Student: The target is a thioredoxin family protein from Micrococcales: MKVQLVRIADCPNSSVAFDRLTSALSTLGHEEVPVDDILVETPDQIPAAGYSGSPTILVDDRDLFPTDERTDQLSCRLYATPDGPAGVPTGAQIEDALRSRLG

The starting design is a 94-residue minibinder: GELERGKEVVDRVYERLEEALEEAEERGKVSPENKEDVRRAFKLARRLAYEMFERQGNRKAFKNFIQQARRWAKKLGADIDFDAYEEEFEEILQ

The two are predicted to dock like this:
Amino acid sequence: MKVQLVRIADCPNSSVAFDRLTSALSTLGHEEVPVDDILVETPDQIPAAGYSGSPTILVDDRDLFPTDERTDQLSCRLYATPDGPAGVPTGAQIEDALRSRLG
Amino acid sequence: GELERGKEVVDRVYERLEEALEEAEERGKVSPENKEDVRRAFKLARRLAYEMFERQGNRKAFKNFIQQARRWAKKLGADIDFDAYEEEFEEILQ
Repeated sequence: MKVQLVRIADCPNSSVAFDRLTSALSTLGHEEVPVDDILVETPDQIPAAGYSGSPTILVDDRDLFPTDERTDQLSCRLYATPDGPAGVPTGAQIEDALRSRLG
Repeated sequence: GELERGKEVVDRVYERLEEALEEAEERGKVSPENKEDVRRAFKLARRLAYEMFERQGNRKAFKNFIQQARRWAKKLGADIDFDAYEEEFEEILQ
């Protein structure tokens, strides 16, 4: 399993996303899986696998939260959460999404 | 010039999005914590839009910006007249 966090510079949501993603992997018994932190500074550095704004989480080259909002530009991302839009998914959302991908 | 006028339209669109965010919180559609999170994302996105205007030319930068703004308004449940902003930008480019 390959896990990547794709982010832009100065995105405060990216560190929260990294921590939540790391915690979810540990809860699921995958604490040995590294999270590859991919900094995008220019549009040409955007992964071919996909990017829908910072932060984007890729698992095995697929967005963990599928969306029709892929972009080739440096941008930010909003996620739907139980408490409304946010800049990062909840820990529970990440855990559930990972569990579904693994099942 | 045209660059500065284009950035002024970007400013007004983000000001309208921030108003929509406040309205969404007042309706209970976004928590106070998430509102501050979204506001931080707006601030970063606004800066990125300015940089795009400087690097990519006004028409492409505005197209990318307005597409993202439309998506965010939809997530906030806001009805914003983006066609009016697009018309204003086209006049700036004439």

Where do they meet?

Tutor: On a set of target loops, including Ile8 to Asn13, Gln73 to Leu78 and Thr81 to Gly87. The binder covers them with its second and third helices and the loop before helix 2. All structures here are predicted, and every effect on binding comes from computation rather than experiment.

Student: The first trial is K29Y/S31D, in that binder loop. Lys29 grazes target Asp83 to Pro85, and Ser31 shares a backbone hydrogen bond with Asp83. Is the variant predicted to gain or lose affinity?

Tutor: It loses a great deal, so the starting design stays. No reliable pose emerges. Asp31 might repel target Asp83, but the tyrosine could also be responsible.

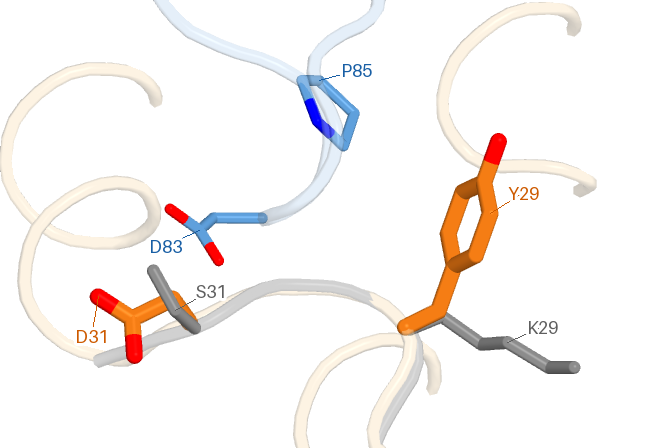
K29Y/S31D beside target Asp83 and Pro85, with old side chains gray, new ones orange and target residues blue. Each close-up shows one of several predicted models, with close polar atoms joined by dashes; only those that persist from model to model count as bonds in the text.

Student: Next is N64H/K75M, in helix 3. Asn64 touches target Gln73, while Lys75 forms a salt bridge with target Glu69 and lies against Leu78. Good idea or bad idea for binding?

Tutor: Good idea: predicted affinity rises, making this the best design so far. His64 still touches Gln73. Met75 meets target Leu78 and Pro85, and binder Arg71 takes over the salt bridge. A nonpolar chain plausibly suits that patch, though either replacement could contribute.

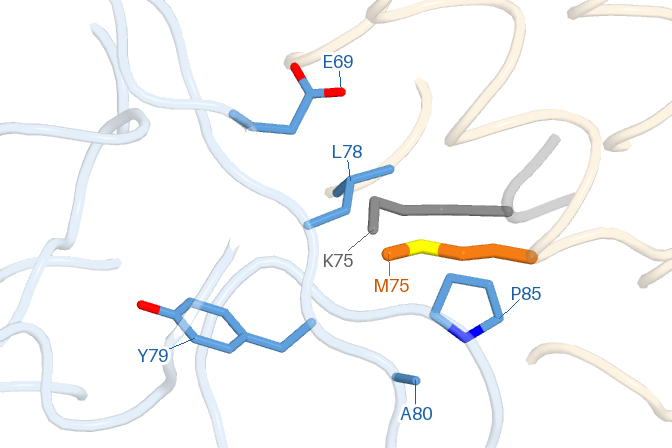
K75M with target Glu69, Leu78, Tyr79, Ala80 and Pro85.

Student: In V30I/W72D, the old valine rests on target Pro85 and the tryptophan on Leu78. Does the prediction give a stronger binder than the best design so far, or a weaker one?

Tutor: Neither; it binds about equivalently and is not kept. Ile30 adds target Gly84, and Asp72 still touches Leu78. A gain from one replacement could be masking a cost from the other.

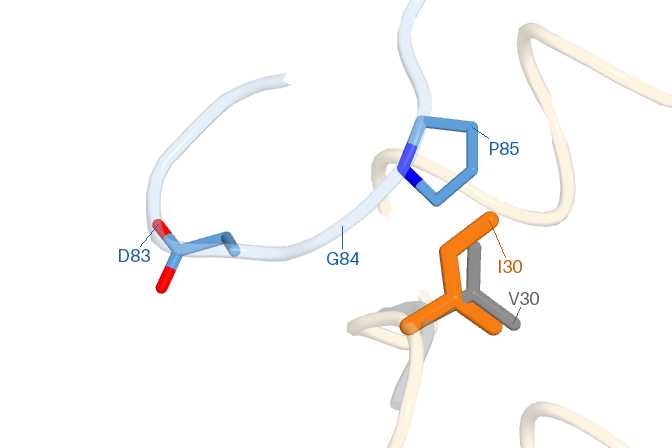
V30I against target Asp83, Gly84 and Pro85.

Student: Take R40K/E51M/Q68S. Arg40 lies against target Pro12, Glu51 has no lasting contact, and Gln68 brushes target Ser75 and Cys76. Tell me whether predicted affinity is gained or lost.

Tutor: It is lost, and the trial is set aside. Lys40 keeps Pro12, while Met51 and Ser68 make no stable contact. These small differences don't explain the drop.

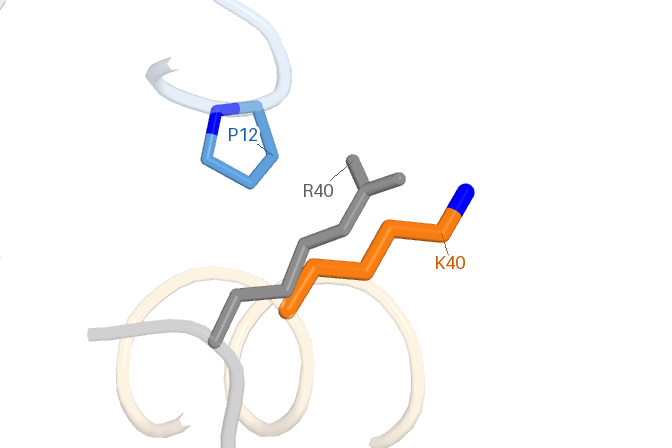
R40K beside target Pro12.

Student: Now V30I/R40K/L44F. Val30 touches target Pro85, Arg40 touches Pro12, and Leu44, in helix 2, touches Ser75. Good or bad for binding?

Tutor: Good: computed affinity rises, and all three carry forward. Phe44 spans target Ile8, Asp10, Cys11 and Leu74 to Cys76. Ile30 adds Gly84, and Lys40 keeps Pro12. A broad ring bridging two target loops is the likeliest reason, although it is not tested alone.

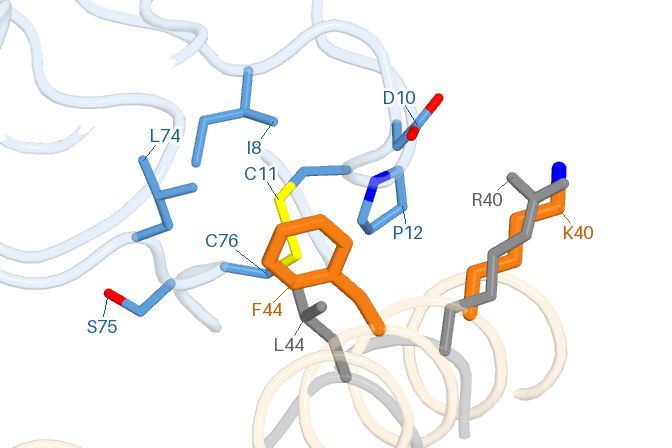
L44F and R40K with target Ile8, Asp10, Cys11, Pro12 and Leu74 to Cys76.

Student: What about I30L/N34F/R47K? Ile30 covers target Gly84 and Pro85. Asn34 hydrogen-bonds to target Thr81 and the backbone of Asp83 and Gly84, and Arg47 pairs with Asp10. Stronger or weaker?

Tutor: Much weaker in the prediction, so it is dropped. Phe34 touches target Asp83 and Ala86, but its ring cannot replace the amide's hydrogen bonds, probably a major cost. Leu30 also loses Gly84, and Lys47 hardly reaches Asp10.

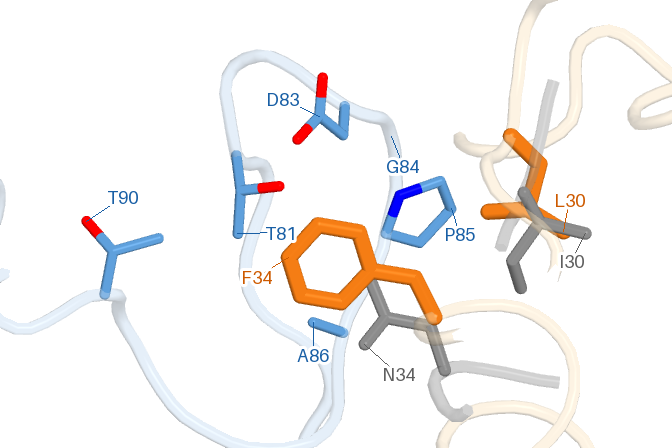
N34F and I30L along target Thr81 and Asp83 to Ala86.

Student: Then A41R/Q68S. Ala41 touches target Pro12, and Gln68 now hydrogen-bonds to the backbone of target Cys76. Does affinity go up or down?

Tutor: It is predicted to go up, and this becomes the best design so far. Arg41 hydrogen-bonds to the backbone of target Pro12 and Ser54 and lies against Pro12 and Gly87. Ser68 gives up its contact, and binder Arg47 loses its salt bridge. Arginine's reach to backbone oxygens probably outweighs those losses.

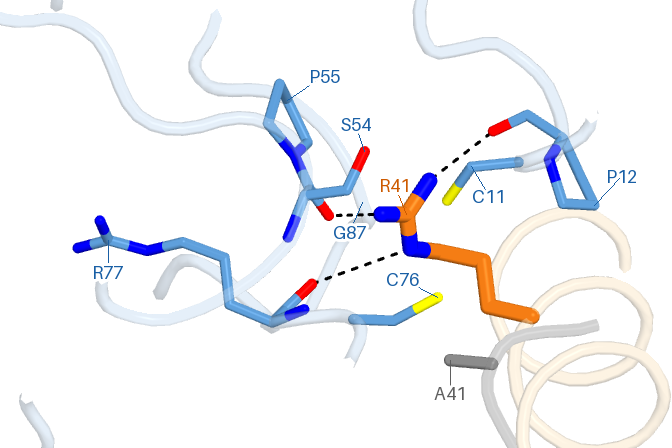
A41R among target Cys11, Pro12, Ser54, Pro55, Cys76, Arg77 and Gly87.

Student: G6L/V10A changes helix 1, where neither residue holds on to the target. Good idea or bad?

Tutor: Neither, really. Modelled binding holds steady, and the pair is not kept. The new residues also stay clear of the target, which likely explains the lack of effect.

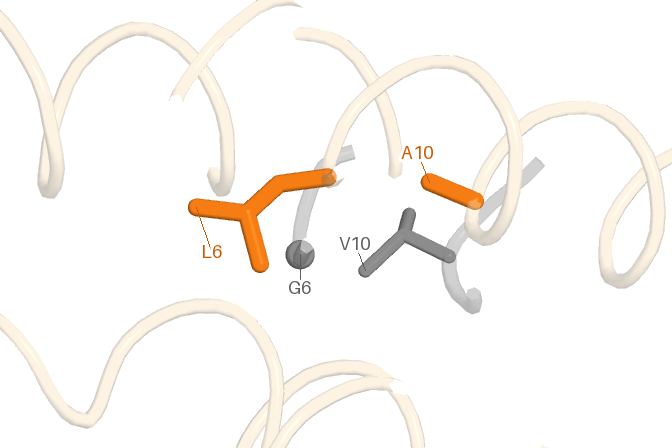
G6L/V10A, with no target residue near enough to draw.

Student: With K29L/I30G, the old lysine skims target Asp83 to Pro85, and the isoleucine covers Gly84 and Pro85. A stronger binder or a weaker one?

Tutor: A far weaker one, as computed, so neither stays. Leu29 reaches Pro85, but Gly30 only grazes the target loop, and binder Ser31 and Asn34 lose hydrogen bonds to it. The side chain at 30 may brace that arrangement.

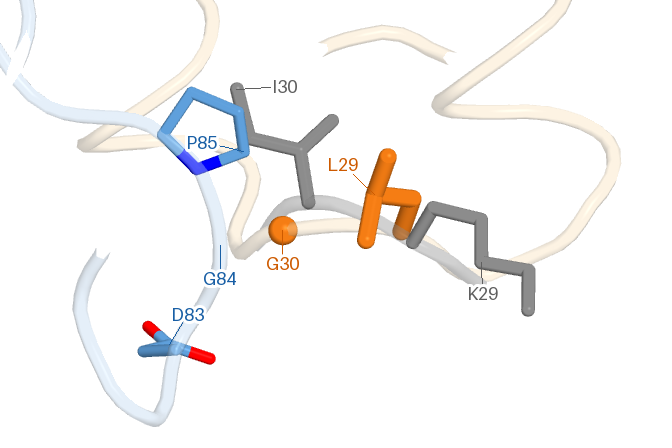
I30G and K29L beside target Asp83, Gly84 and Pro85.

Student: K29L/R71K replaces the same lysine, along with the arginine paired with target Glu69. Is affinity gained or lost?

Tutor: Neither; predicted affinity is about unchanged, and the best design so far stands. Lys71 preserves the salt bridge, and Leu29 only brushes the target. That tolerance points to Gly30 as the previous trial's main problem.

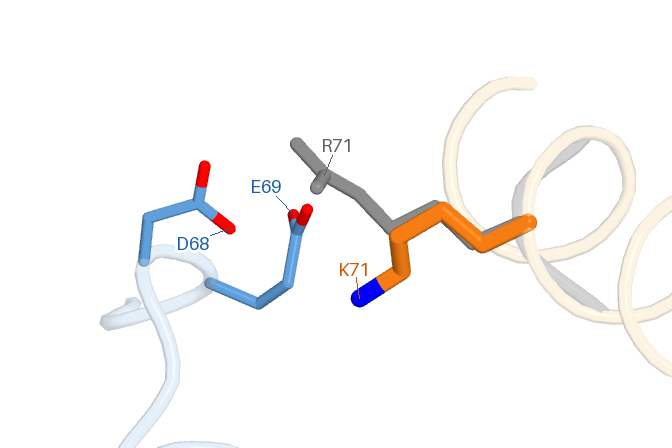
R71K with target Asp68 and Glu69.

Student: Consider F44I/L76M. Phe44 now contacts target Ile8, Asp10, Cys11, Pro12 and Cys76, while binder Leu76 rests on target Pro85. Good or bad for binding?

Tutor: Bad; predicted binding drops, and the pair is discarded. Ile44 misses Ile8 and Cys11, and Met76 scarcely meets Pro85. Both new residues remain nonpolar, so poorer fit is the likely cause.

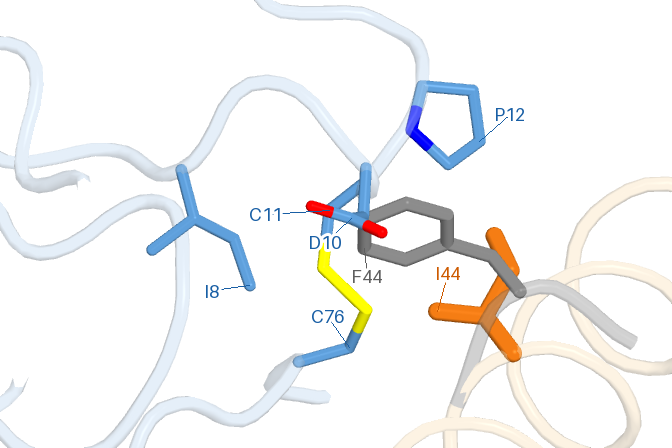
F44I with target Ile8, Asp10, Cys11, Pro12 and Cys76.

Student: In F42L/L48D, both in helix 2, the phenylalanine touches target Leu78 and the leucine touches target Leu74. Stronger or weaker?

Tutor: The model makes it much weaker, so it is left behind. Leu42 loses its contact, and Asp48 barely reaches Leu74. A charge probably suits that greasy surface poorly, but the two effects can't be separated.

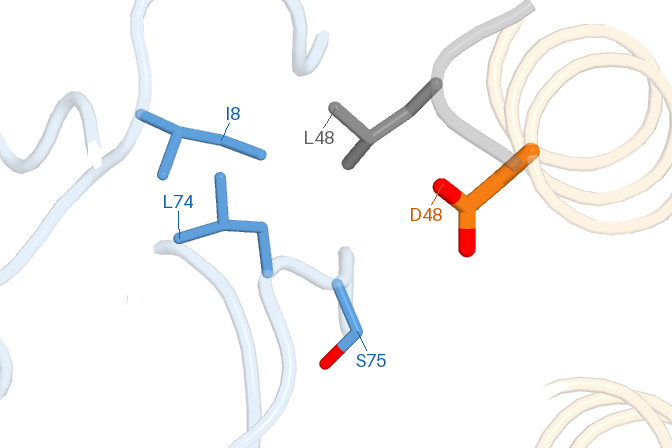
L48D near target Ile8, Leu74 and Ser75.

Student: Next, I30V/V38Y. Ile30 sits on target Gly84 and Pro85, and Val38, in helix 2, on target Leu78 and Ala86. Does it gain or lose affinity?

Tutor: It is predicted to lose heavily and is not kept. There is no dependable pose to inspect. Earlier designs accommodate Val30, so I suspect tyrosine is too bulky at 38.

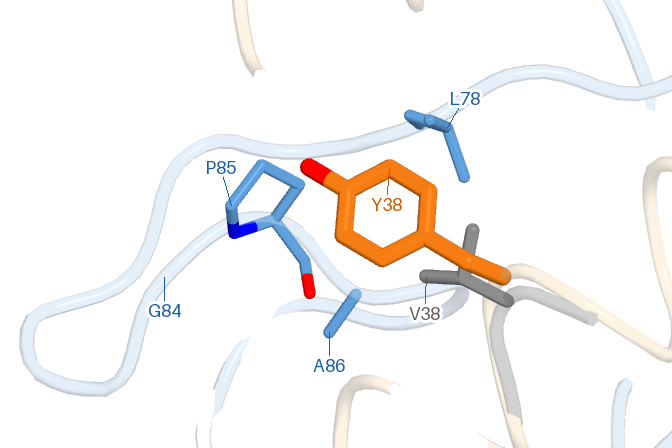
V38Y laid onto the earlier design's pose, with target Leu78, Gly84, Pro85 and Ala86.

Student: F42M/F44H replaces the ring on target Leu78 and the ring spanning target Ile8 to Cys76. Good idea or bad?

Tutor: Bad idea by the prediction: binding drops, and both phenylalanines stay. Met42 leaves Leu78. His44 gains a hydrogen bond to the backbone of target Leu74 but loses Ile8, Cys11 and Pro12. That bond apparently cannot make up for the lost packing.

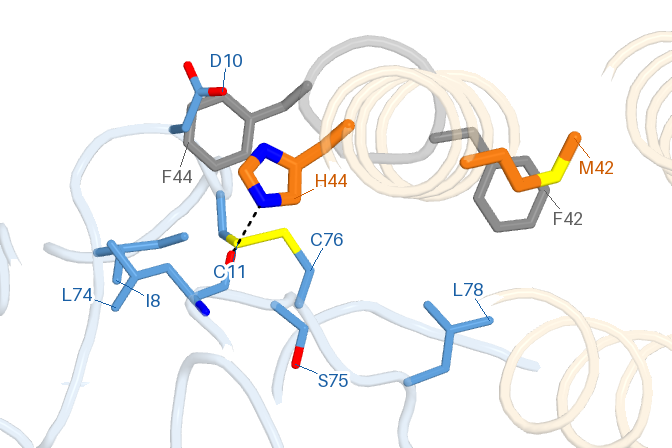
F44H and F42M with target Ile8, Asp10, Cys11, Leu74 to Cys76 and Leu78.

Student: For K29T/V38I, Lys29 again just skirts target Asp83 to Pro85, and Val38 touches target Leu78 and Ala86. Stronger or weaker?

Tutor: Far weaker in the model, so it is rejected. Thr29 stays marginal, and Ile38 trades Ala86 for Pro85. Binder Ser31 and Asn34 lose hydrogen bonds to target Asp83 and Thr81, respectively. Even one extra carbon may crowd this loop, though Thr29 could contribute.

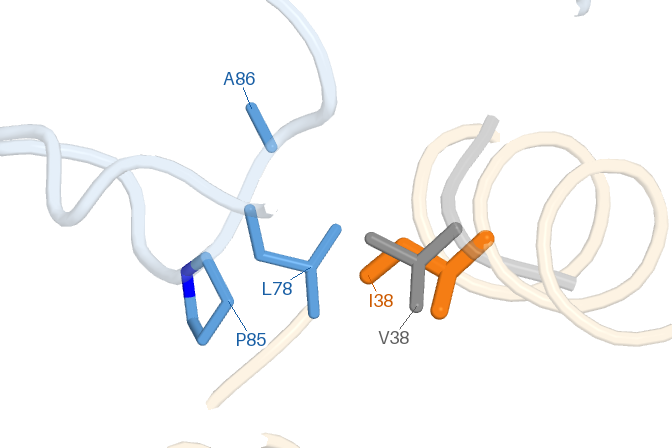
V38I with target Leu78, Pro85 and Ala86.

Student: E51M/Q56E/E87R changes two residues in helix 2 and one in helix 4, none in steady contact with the target. Is affinity gained or lost?

Tutor: Predicted affinity falls, and the best design so far remains. The new residues make no lasting contact either, yet binder Met52, Asn58 and Leu76 lose target Leu74, Gln73 and Pro85, respectively. The effect seems indirect, and the contacts don't reveal its cause.

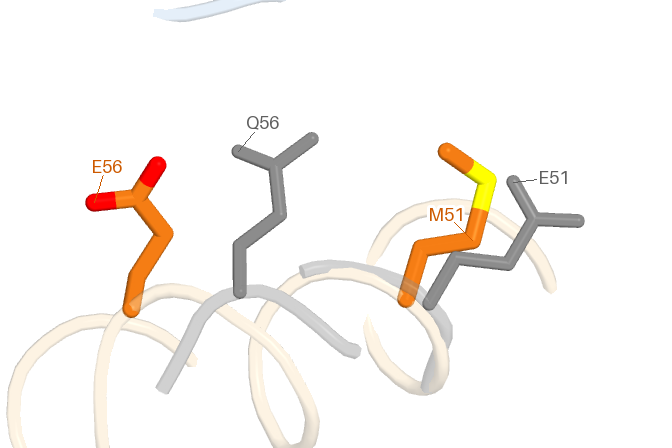
Q56E and E51M, with the old binder laid onto the new pose and no target residue near enough to draw.

Student: Which design is best overall?

Tutor: The one carrying V30I/R40K/A41R/L44F/N64H/Q68S/K75M. It has a confidently modelled interface and is predicted to bind far better than the start.

Its sequence is: GELERGKEVVDRVYERLEEALEEAEERGKISPENKEDVRKRFKFARRLAYEMFERQGNRKAFKHFIQSARRWAKMLGADIDFDAYEEEFEEILQ

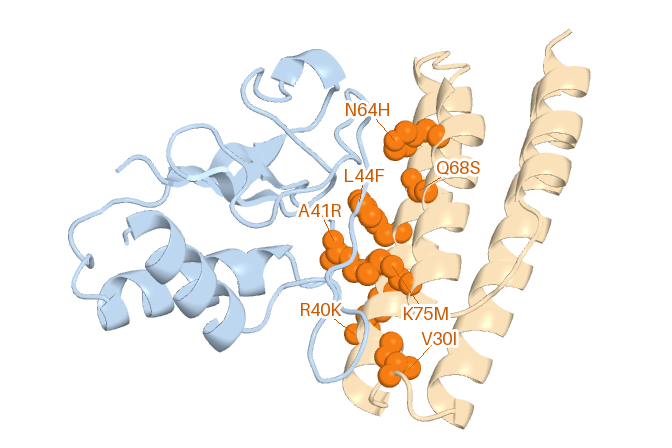
The whole final complex, with the target pale blue, the binder pale orange and side chains that differ from the start as orange spheres.

Student: So what does this target want from a binder?

Tutor: The predictions favor Phe44 bridging the target loops around Cys11 and Cys76, with Arg41 reaching the backbone of target Pro12 and Ser54. Along target Thr81 to Gly87, they favor hydrogen bonds from Ser31, Asn34 and Asp37, supported by Ile30 and a compact Val38. Nonpolar Phe42, Leu48, Met75 and Leu76 cover target Leu74, Leu78 and Pro85, and either arginine or lysine at 71 can pair with target Glu69.

They argue against glycine at 30, acids at 31 or 48, a nonpolar ring at 34, anything larger than valine at 38, and smaller side chains at 42 or 44. Because every trial combines replacements, each of these single-position preferences remains an inference.